# A minibinder against a DUF2961 domain-containing protein

The surface covered by the binder lay on a DUF2961 domain-containing protein from an Anaerolineales bacterium. It consisted mostly of loops bearing aromatic, aliphatic and charged side chains, bordered by a short helical stretch.

Target sequence: MLFKAEITAPVNTVADIAQGRPTYATPLRLRVYPGKVTRVWFGFPKGCFGLAHLMVAHQGVQAWPWSPLESFHWNDYMFTFEDSFPLTAQPFEFVLHAWSYDDFYPHTLTFMCFVEPAKRELSPEQMRQVYADLGVSPTGGL

Starting minibinder, 63 residues: MEREFLEMLELYAERLVREYGSDPEEFERIFEIYVRLLSKGSGDSEEEVERELRRHIEEARRQ

Modelled complex:
Amino acid sequence: MLFKAEITAPVNTVADIAQGRPTYATPLRLRVYPGKVTRVWFGFPKGCFGLAHLMVAHQGVQAWPWSPLESFHWNDYMFTFEDSFPLTAQPFEFVLHAWSYDDFYPHTLTFMCFVEPAKRELSPEQMRQVYADLGVSPTGGL
Amino acid sequence: MEREFLEMLELYAERLVREYGSDPEEFERIFEIYVRLLSKGSGDSEEEVERELRRHIEEARRQ
């Protein structure tokens, strides 16, 4: 199952520039399915020049990049690599954090992940919550 | 150095002059921040970015 979200790193504000700090986007929640993330993508449009940053968290802990306190930032590039990230307990979600030092332009960044669905069935009640969080009908086979 | 990046440096120079041109201490502080961030982002050396940014600052001040 492929999941995608886009987050806009905002134009840096005058107040943040004066303090030598970036401006942060509102964090974006991406609901996903229980299983294992086997591949991830991090996309940076042309014009970023490394000024727009992306980090992805799961349950309050940085998931990507793997190195703590690091973030992805590039220009006209999509990072992609394999992983084995478990999604075993609620909430089955990622939170995207983006920020920018760009004083002139916002930049829309892309996150994608491929989830191999869990083969072990959750309870019918747990699966109803998974489908509700994804905004889909609970008509799929349990 | 990419042509589009040089055009962006012109924007940063014009902003420095417009917003900070009357505060020399703040101007130099923000200038040093810009040189570091833009060098890291573009992959060009700090010396190259500083040189080009100062050139655009001189041009902006003459206008």

All structures and outcomes here were predicted computationally, and none was tested by experiment. Each trial made substitutions in the baseline, the best binder so far, and was compared with it.

## The acidic loop and nearby hydrophobic residues

Trial 1 introduced Y12R/S42T, in the binder's first and second helices respectively. Tyr12 and Ser42 had no assignable contacts, since the starting design could not be placed reliably on the target. The variant came out far ahead in the prediction and became the baseline. Arg12 formed salt bridges with target Asp102 and Asp103 and lay against Phe104, while binder Thr42 touched target Leu51. Arginine plausibly suited this loop by offering carboxylates a positive charge and the ring a flat surface, although threonine may have contributed.

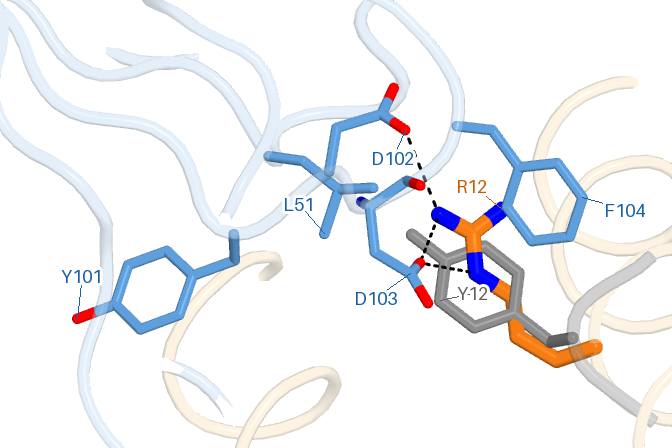
Y12R near target Leu51 and Tyr101 to Phe104, with the old side chain gray, the new one orange and target residues blue. Only one of the repeated predictions is pictured each time, with dashes for its possible hydrogen bonds; the discussion ignores those that don't recur across predictions.

Trial 2 made E4D/R12H in the first helix. Glu4 had touched target Phe49 and hydrogen-bonded to Asn75, and binder Arg12 had held the acidic loop. The pair was predicted to destabilize the complex severely. No reliable placement remained, perhaps because histidine is shorter than arginine and mostly uncharged.

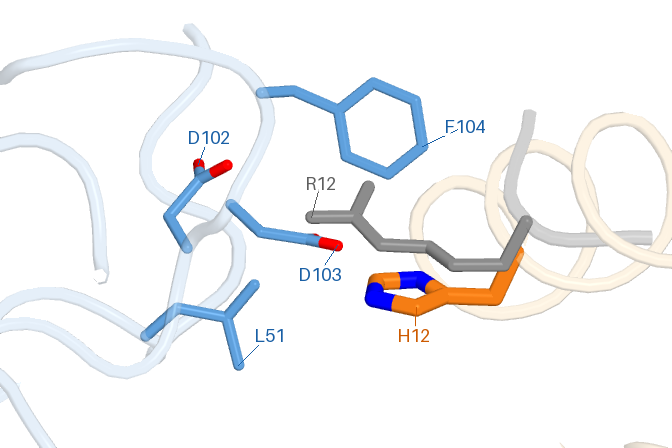
R12H beside target Leu51, Asp102, Asp103 and Phe104.

In trial 3, L11F/L38V changed a leucine on each helix. Leu11 had rested against target Phe104 and Tyr105, and binder Leu38 against target Leu51. This design fell far behind in the prediction. Its contacts could not be assigned; a ring at 11 may have crowded the aromatics, or valine at 38 may have fallen short.

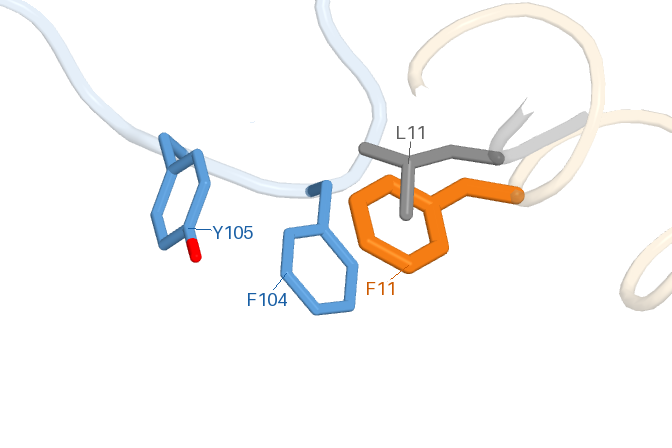
L11F beside target Phe104 and Tyr105.

Trial 4, R15V/L38Y, replaced Arg15, which had formed a salt bridge with target Asp103 and touched Phe104, along with the leucine facing target Leu51. The substitutions were expected to hurt greatly. The binder's position became uncertain, possibly through the lost charge or the added bulk of tyrosine.

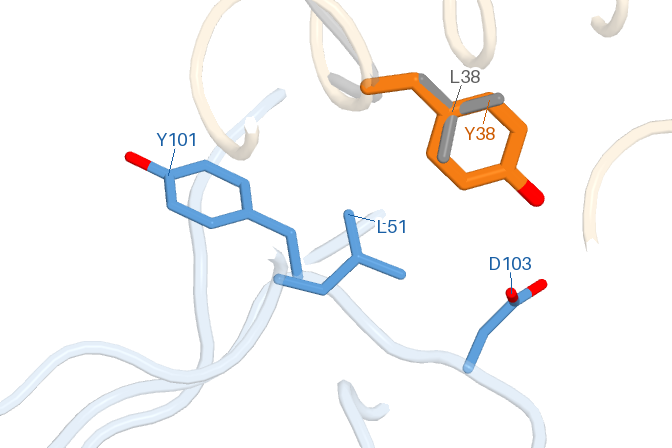
L38Y overlaid on the baseline pose, with target Leu51, Tyr101 and Asp103.

## Around target Tyr101 and the adjoining aspartates

Trial 5 tested R12K/L37Y. Arg12 had paired with the target's aspartates, and Leu37, on the binder's second helix, had nestled among target Ile17, Gly20, Arg21 and Tyr101. The combination was predicted to be strongly deleterious, and it left no dependable interface. Lysine kept the charge but lacked arginine's forked hydrogen-bonding group, though tyrosine could equally have been responsible.

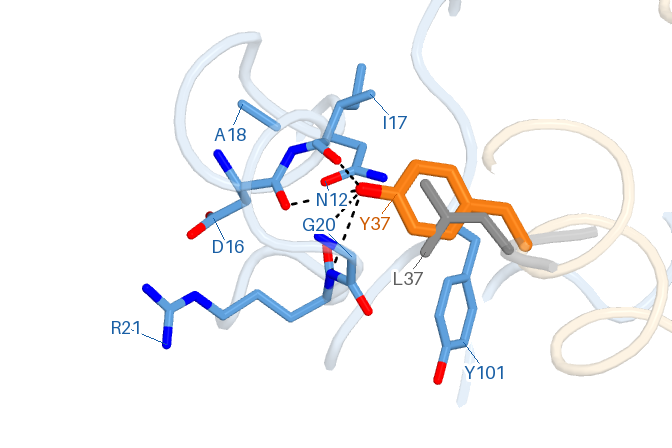
L37Y among target Ile17, Gly20, Arg21 and Tyr101.

R12W/K40R, in trial 6, altered the same salt-bridging arginine and binder Lys40, which had leaned on target Tyr101. The prediction put it far behind, without a settled binding mode. Since K40R was conservative, losing the charge at 12 seemed the likelier cause.

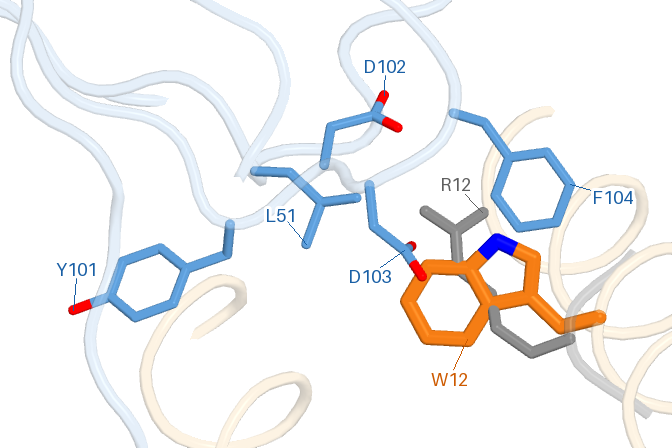
R12W overlaid on the baseline pose, with target Leu51 and Tyr101 to Phe104.

Trial 7 applied E4D/L37I to the glutamate by target Phe49 and Asn75 and the leucine between target Ile17 and Tyr101. It was predicted to be roughly neutral and was not carried forward. In a shifted pose, Asp4 kept target Phe49 and formed a salt bridge with Lys46, while binder Ile37 touched only target Tyr101. Binder Arg15 and Arg29 gained hydrogen bonds to the backbones of target Asp103 and Ala18, respectively, but binder Lys40, Gly41 and Thr42 lost contacts. Gains and losses may have cancelled.

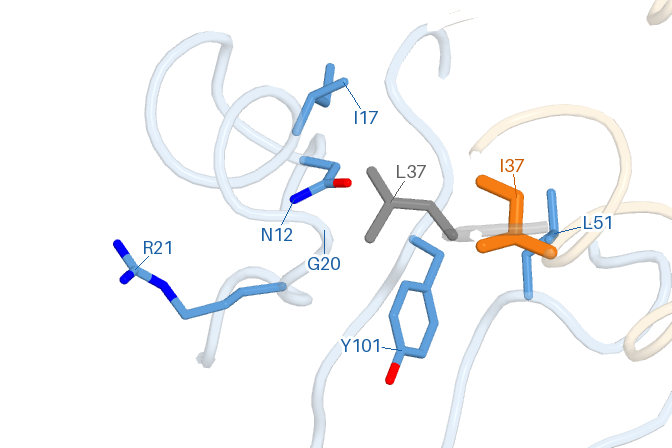
L37I among target Ile17, Gly20, Arg21, Leu51 and Tyr101.

Trial 8 brought in F5M/R12Q. Phe5 had only grazed target Phe49, whereas binder Arg12 had engaged the acidic loop. A large destabilization was predicted, and no contacts could be trusted. Glutamine can donate hydrogen bonds but cannot form salt bridges, which may explain the loss.

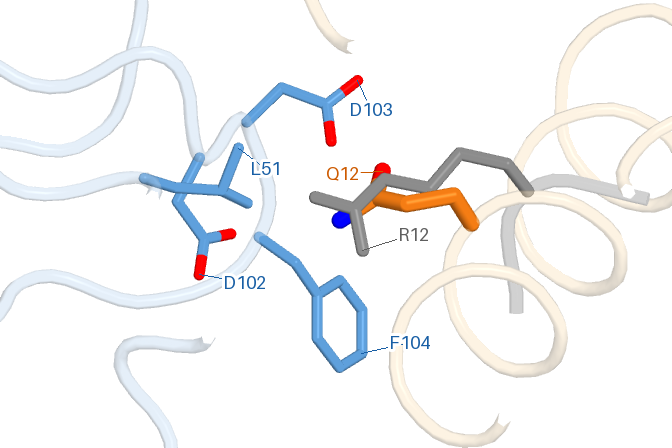
R12Q beside target Leu51, Asp102, Asp103 and Phe104.

In trial 9, L37Y/T42P changed the second helix where it had met target Ile17 and Tyr101 through position 37, and target Leu51 through position 42. The variant came out far behind in the prediction, with its placement unresolved. Proline lacks a backbone amide hydrogen and may have distorted the helix, or tyrosine may have been too large.

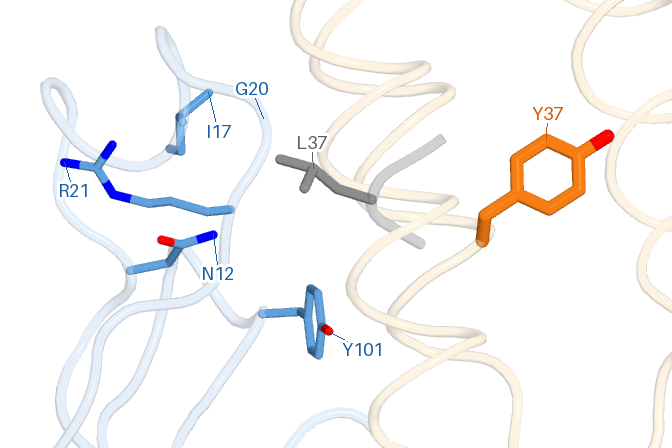
L37Y overlaid on the baseline pose, with target Ile17, Gly20, Arg21 and Tyr101.

Trial 10 made R12M/Y34H. Both original residues had contacted target Asp103, the arginine by a salt bridge and the tyrosine by a hydrogen bond from the second helix. The pair was expected to hurt badly. No clear pose emerged, plausibly because neutral methionine and shorter histidine both served that aspartate poorly.

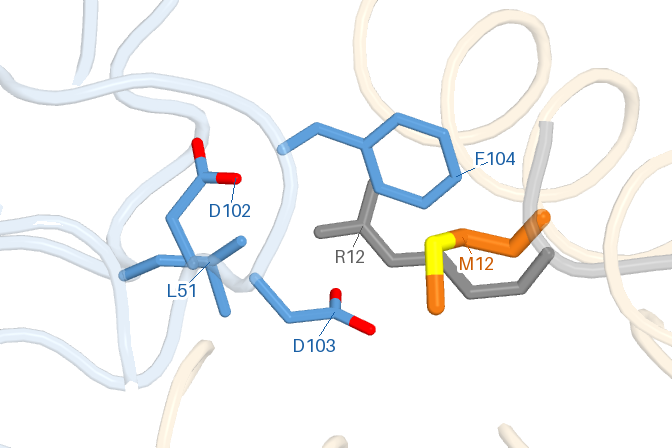
R12M overlaid on the baseline pose, with target Leu51 and Asp102 to Phe104.

Trial 11, L11A/L37A, trimmed the leucine against target Phe104 and Tyr105 and the one against target Ile17 and Tyr101. It was predicted to be highly deleterious. The binder had no definite position, probably because methyl groups buried too little nonpolar surface.

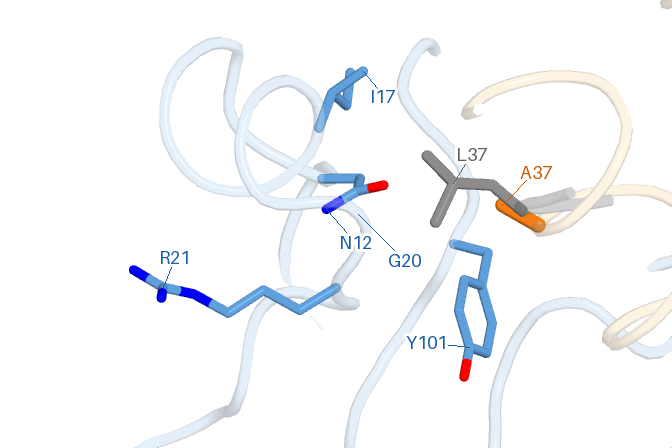
L37A among target Ile17, Gly20, Arg21 and Tyr101.

## Hydrogen bonds to target Asn75, Asp103 and His73

Trial 12 combined E4K/Y34H, replacing the hydrogen-bond partners of target Asn75 and Asp103. In the prediction it trailed the baseline by a wide margin, and its interface was undefined. Lysine may have been repelled by target Lys46, or histidine may have failed to reach the aspartate.

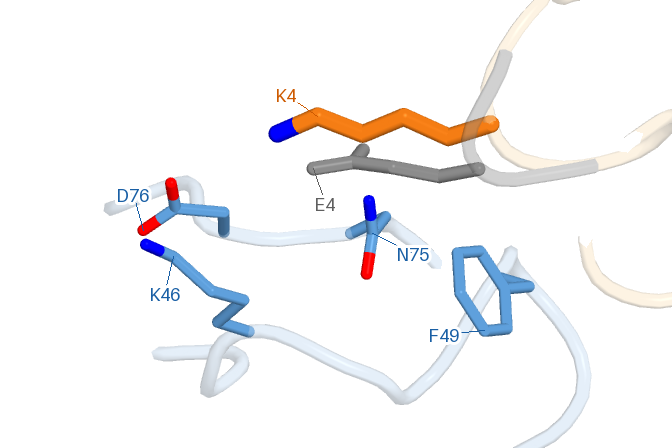
E4K near target Lys46, Phe49, Asn75 and Asp76.

E7G/Y34W followed in trial 13. Glu7 had made no lasting target contact, while Tyr34 had hydrogen-bonded to target Asp103. These substitutions were predicted to destabilize the complex greatly, leaving no credible pose. Tryptophan lacks tyrosine's hydroxyl, and glycine may also have loosened the first helix.

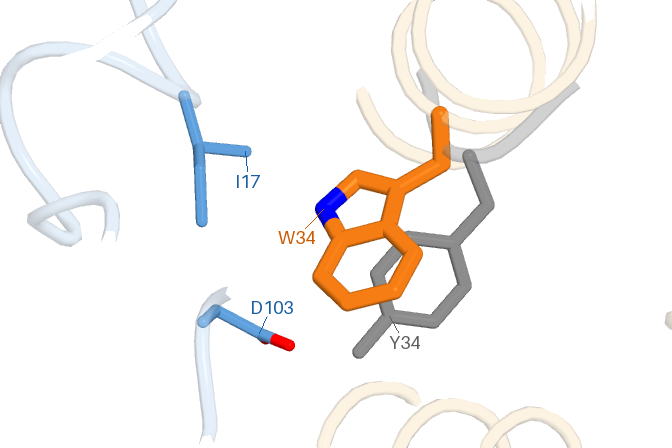
Y34W near target Ile17 and Asp103.

## The target's short helix and Phe49 loop

Trial 14 tested L37V/G41L. Leu37 had sat between target Ile17 and Tyr101, and the backbone of binder Gly41 had hydrogen-bonded to target His53. The design finished far behind in the prediction and could not be placed with confidence. A side chain at 41 may have blocked close approach, while valine shortened the reach at 37.

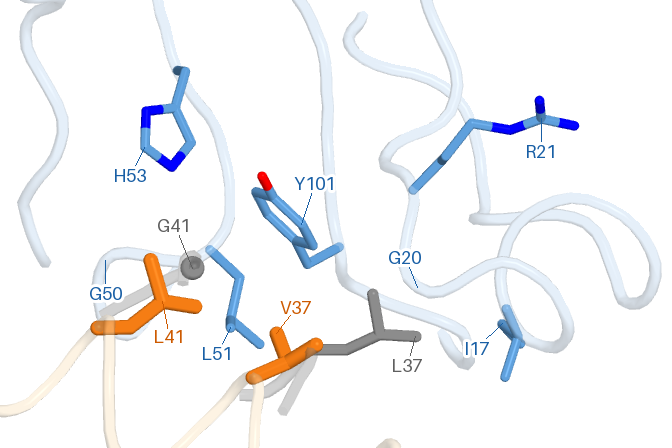
L37V/G41L with target Ile17, Gly20, Arg21, Leu51, His53 and Tyr101.

Trial 15 introduced M8A/I33V. Met8, on the first helix, had lain against target Phe49 and Leu51, and binder Ile33 had just brushed target Ile17. The pair was predicted to be beneficial and joined the baseline. The pose shifted, with Ala8 touching target Phe49 and binder Val33 meeting target Gly20. Binder Thr42 also reached Phe49, and binder Arg15 gained a hydrogen bond to the backbone of target Asp103, although binder Leu37 left target Ile17, Gly20 and Arg21. Smaller side chains may have let the helices settle better, but neither substitution was tested alone.

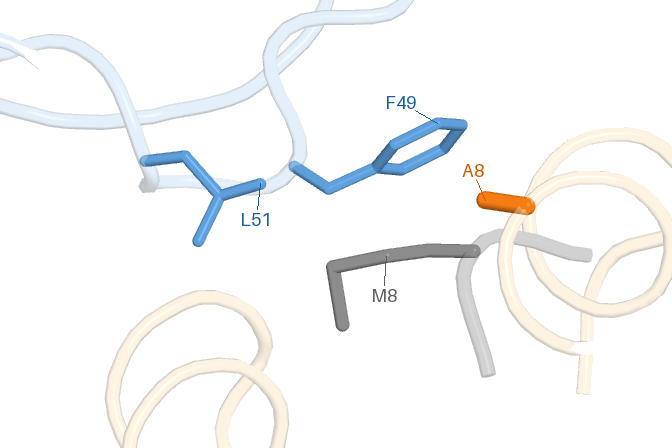
M8A beside target Phe49 and Leu51.

In trial 16, R29E/D44Y changed Arg29, which had skimmed target Ala18 from the second helix, and Asp44, a binder loop residue with no persistent target contact. The change was expected to help, and this design became the baseline. Glu29 only grazed target Ala18 and Gln19, binder Tyr44 found no steady partner, and binder Glu4 lost its packing against target Phe49. These contacts did not explain the gain.

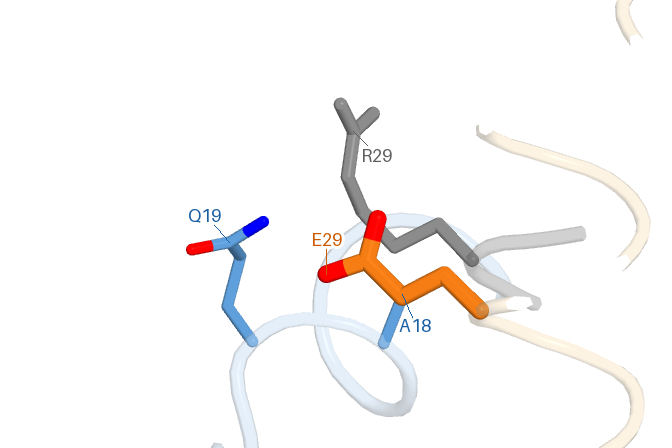
R29E near target Ala18 and Gln19.

## Target Tyr101, Phe104 and Tyr105

Trial 17 repeated E4D/L37I on this baseline, where Glu4 had lain against target Lys46 in a salt bridge and binder Leu37 had touched target Tyr101. The variant came out behind in the prediction. The salt bridge and Tyr101 contact persisted, and binder Asp4 and Val33 picked up target Phe49 and Gly20, respectively. However, binder Arg15, Tyr20 and Ile30 all lost target Val14, which may be why a previously neutral pair now carried a cost.

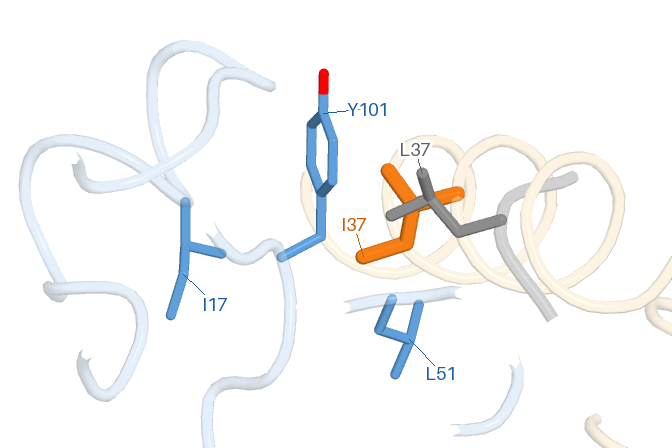
L37I near target Ile17, Leu51 and Tyr101.

Trial 18 made L11Y/E29M. Leu11 had pressed against target Phe104 and Tyr105, and binder Glu29 had scarcely reached target Ala18 and Gln19. A strongly deleterious effect was predicted, with no reliable pose. Position 11 seemed the likelier source, since designs with phenylalanine or alanine there had fared similarly.

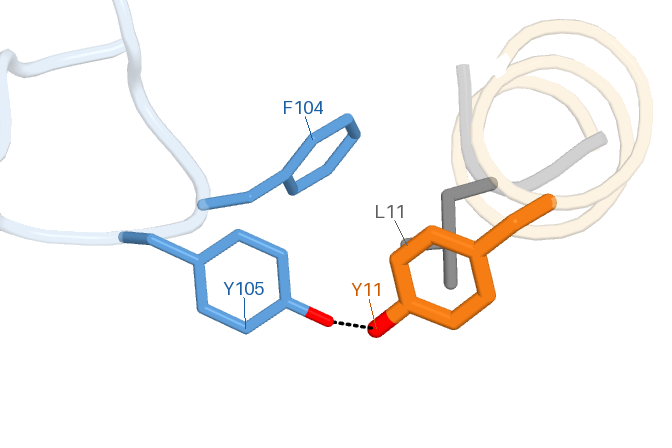
L11Y beside target Phe104 and Tyr105.

## The interface as a whole

The best design carried M8A/Y12R/R29E/I33V/S42T/D44Y. It came out far ahead of the start in the prediction, with a confidently modelled interface.

Final sequence: MEREFLEALELRAERLVREYGSDPEEFEEIFEVYVRLLSKGTGYSEEEVERELRRHIEEARRQ

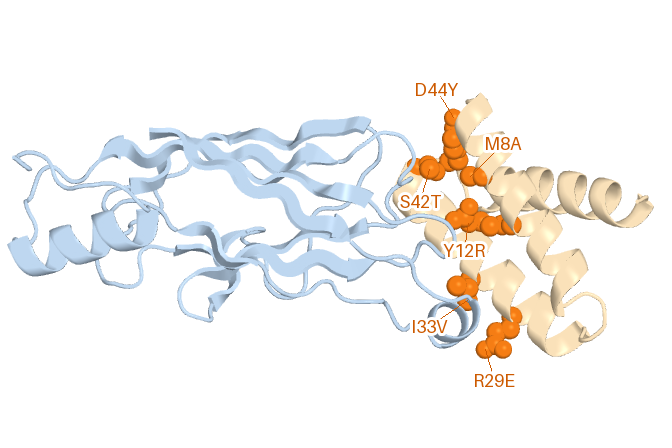
The final complex, with the target pale blue, the binder pale orange and side chains that differ from the start as orange spheres.

The predictions favored a binder that met the target's acidic loop with arginines at 12 and 15 and a hydrogen-bonding tyrosine at 34, all converging on target Asp103. Around them, they favored leucines: at 11 against target Phe104 and Tyr105, at 37 against Tyr101, and at 38 against Leu51. Binder Phe5, a small Ala8 and Thr42 surrounded target Phe49, and binder Glu4 paired with target Lys46. Binder Arg15, Tyr20 and Ile30 covered target Val14, while binder Val33 touched target Ile17.

The predictions disfavored designs that replaced Arg12, even with lysine, or gave up Arg15 or Tyr34. They also went against aromatic or smaller residues in place of the interface leucines, bulk at 41, and new glycine or proline in the helices. Because every trial changed two residues, each of these single-position preferences remained an inference.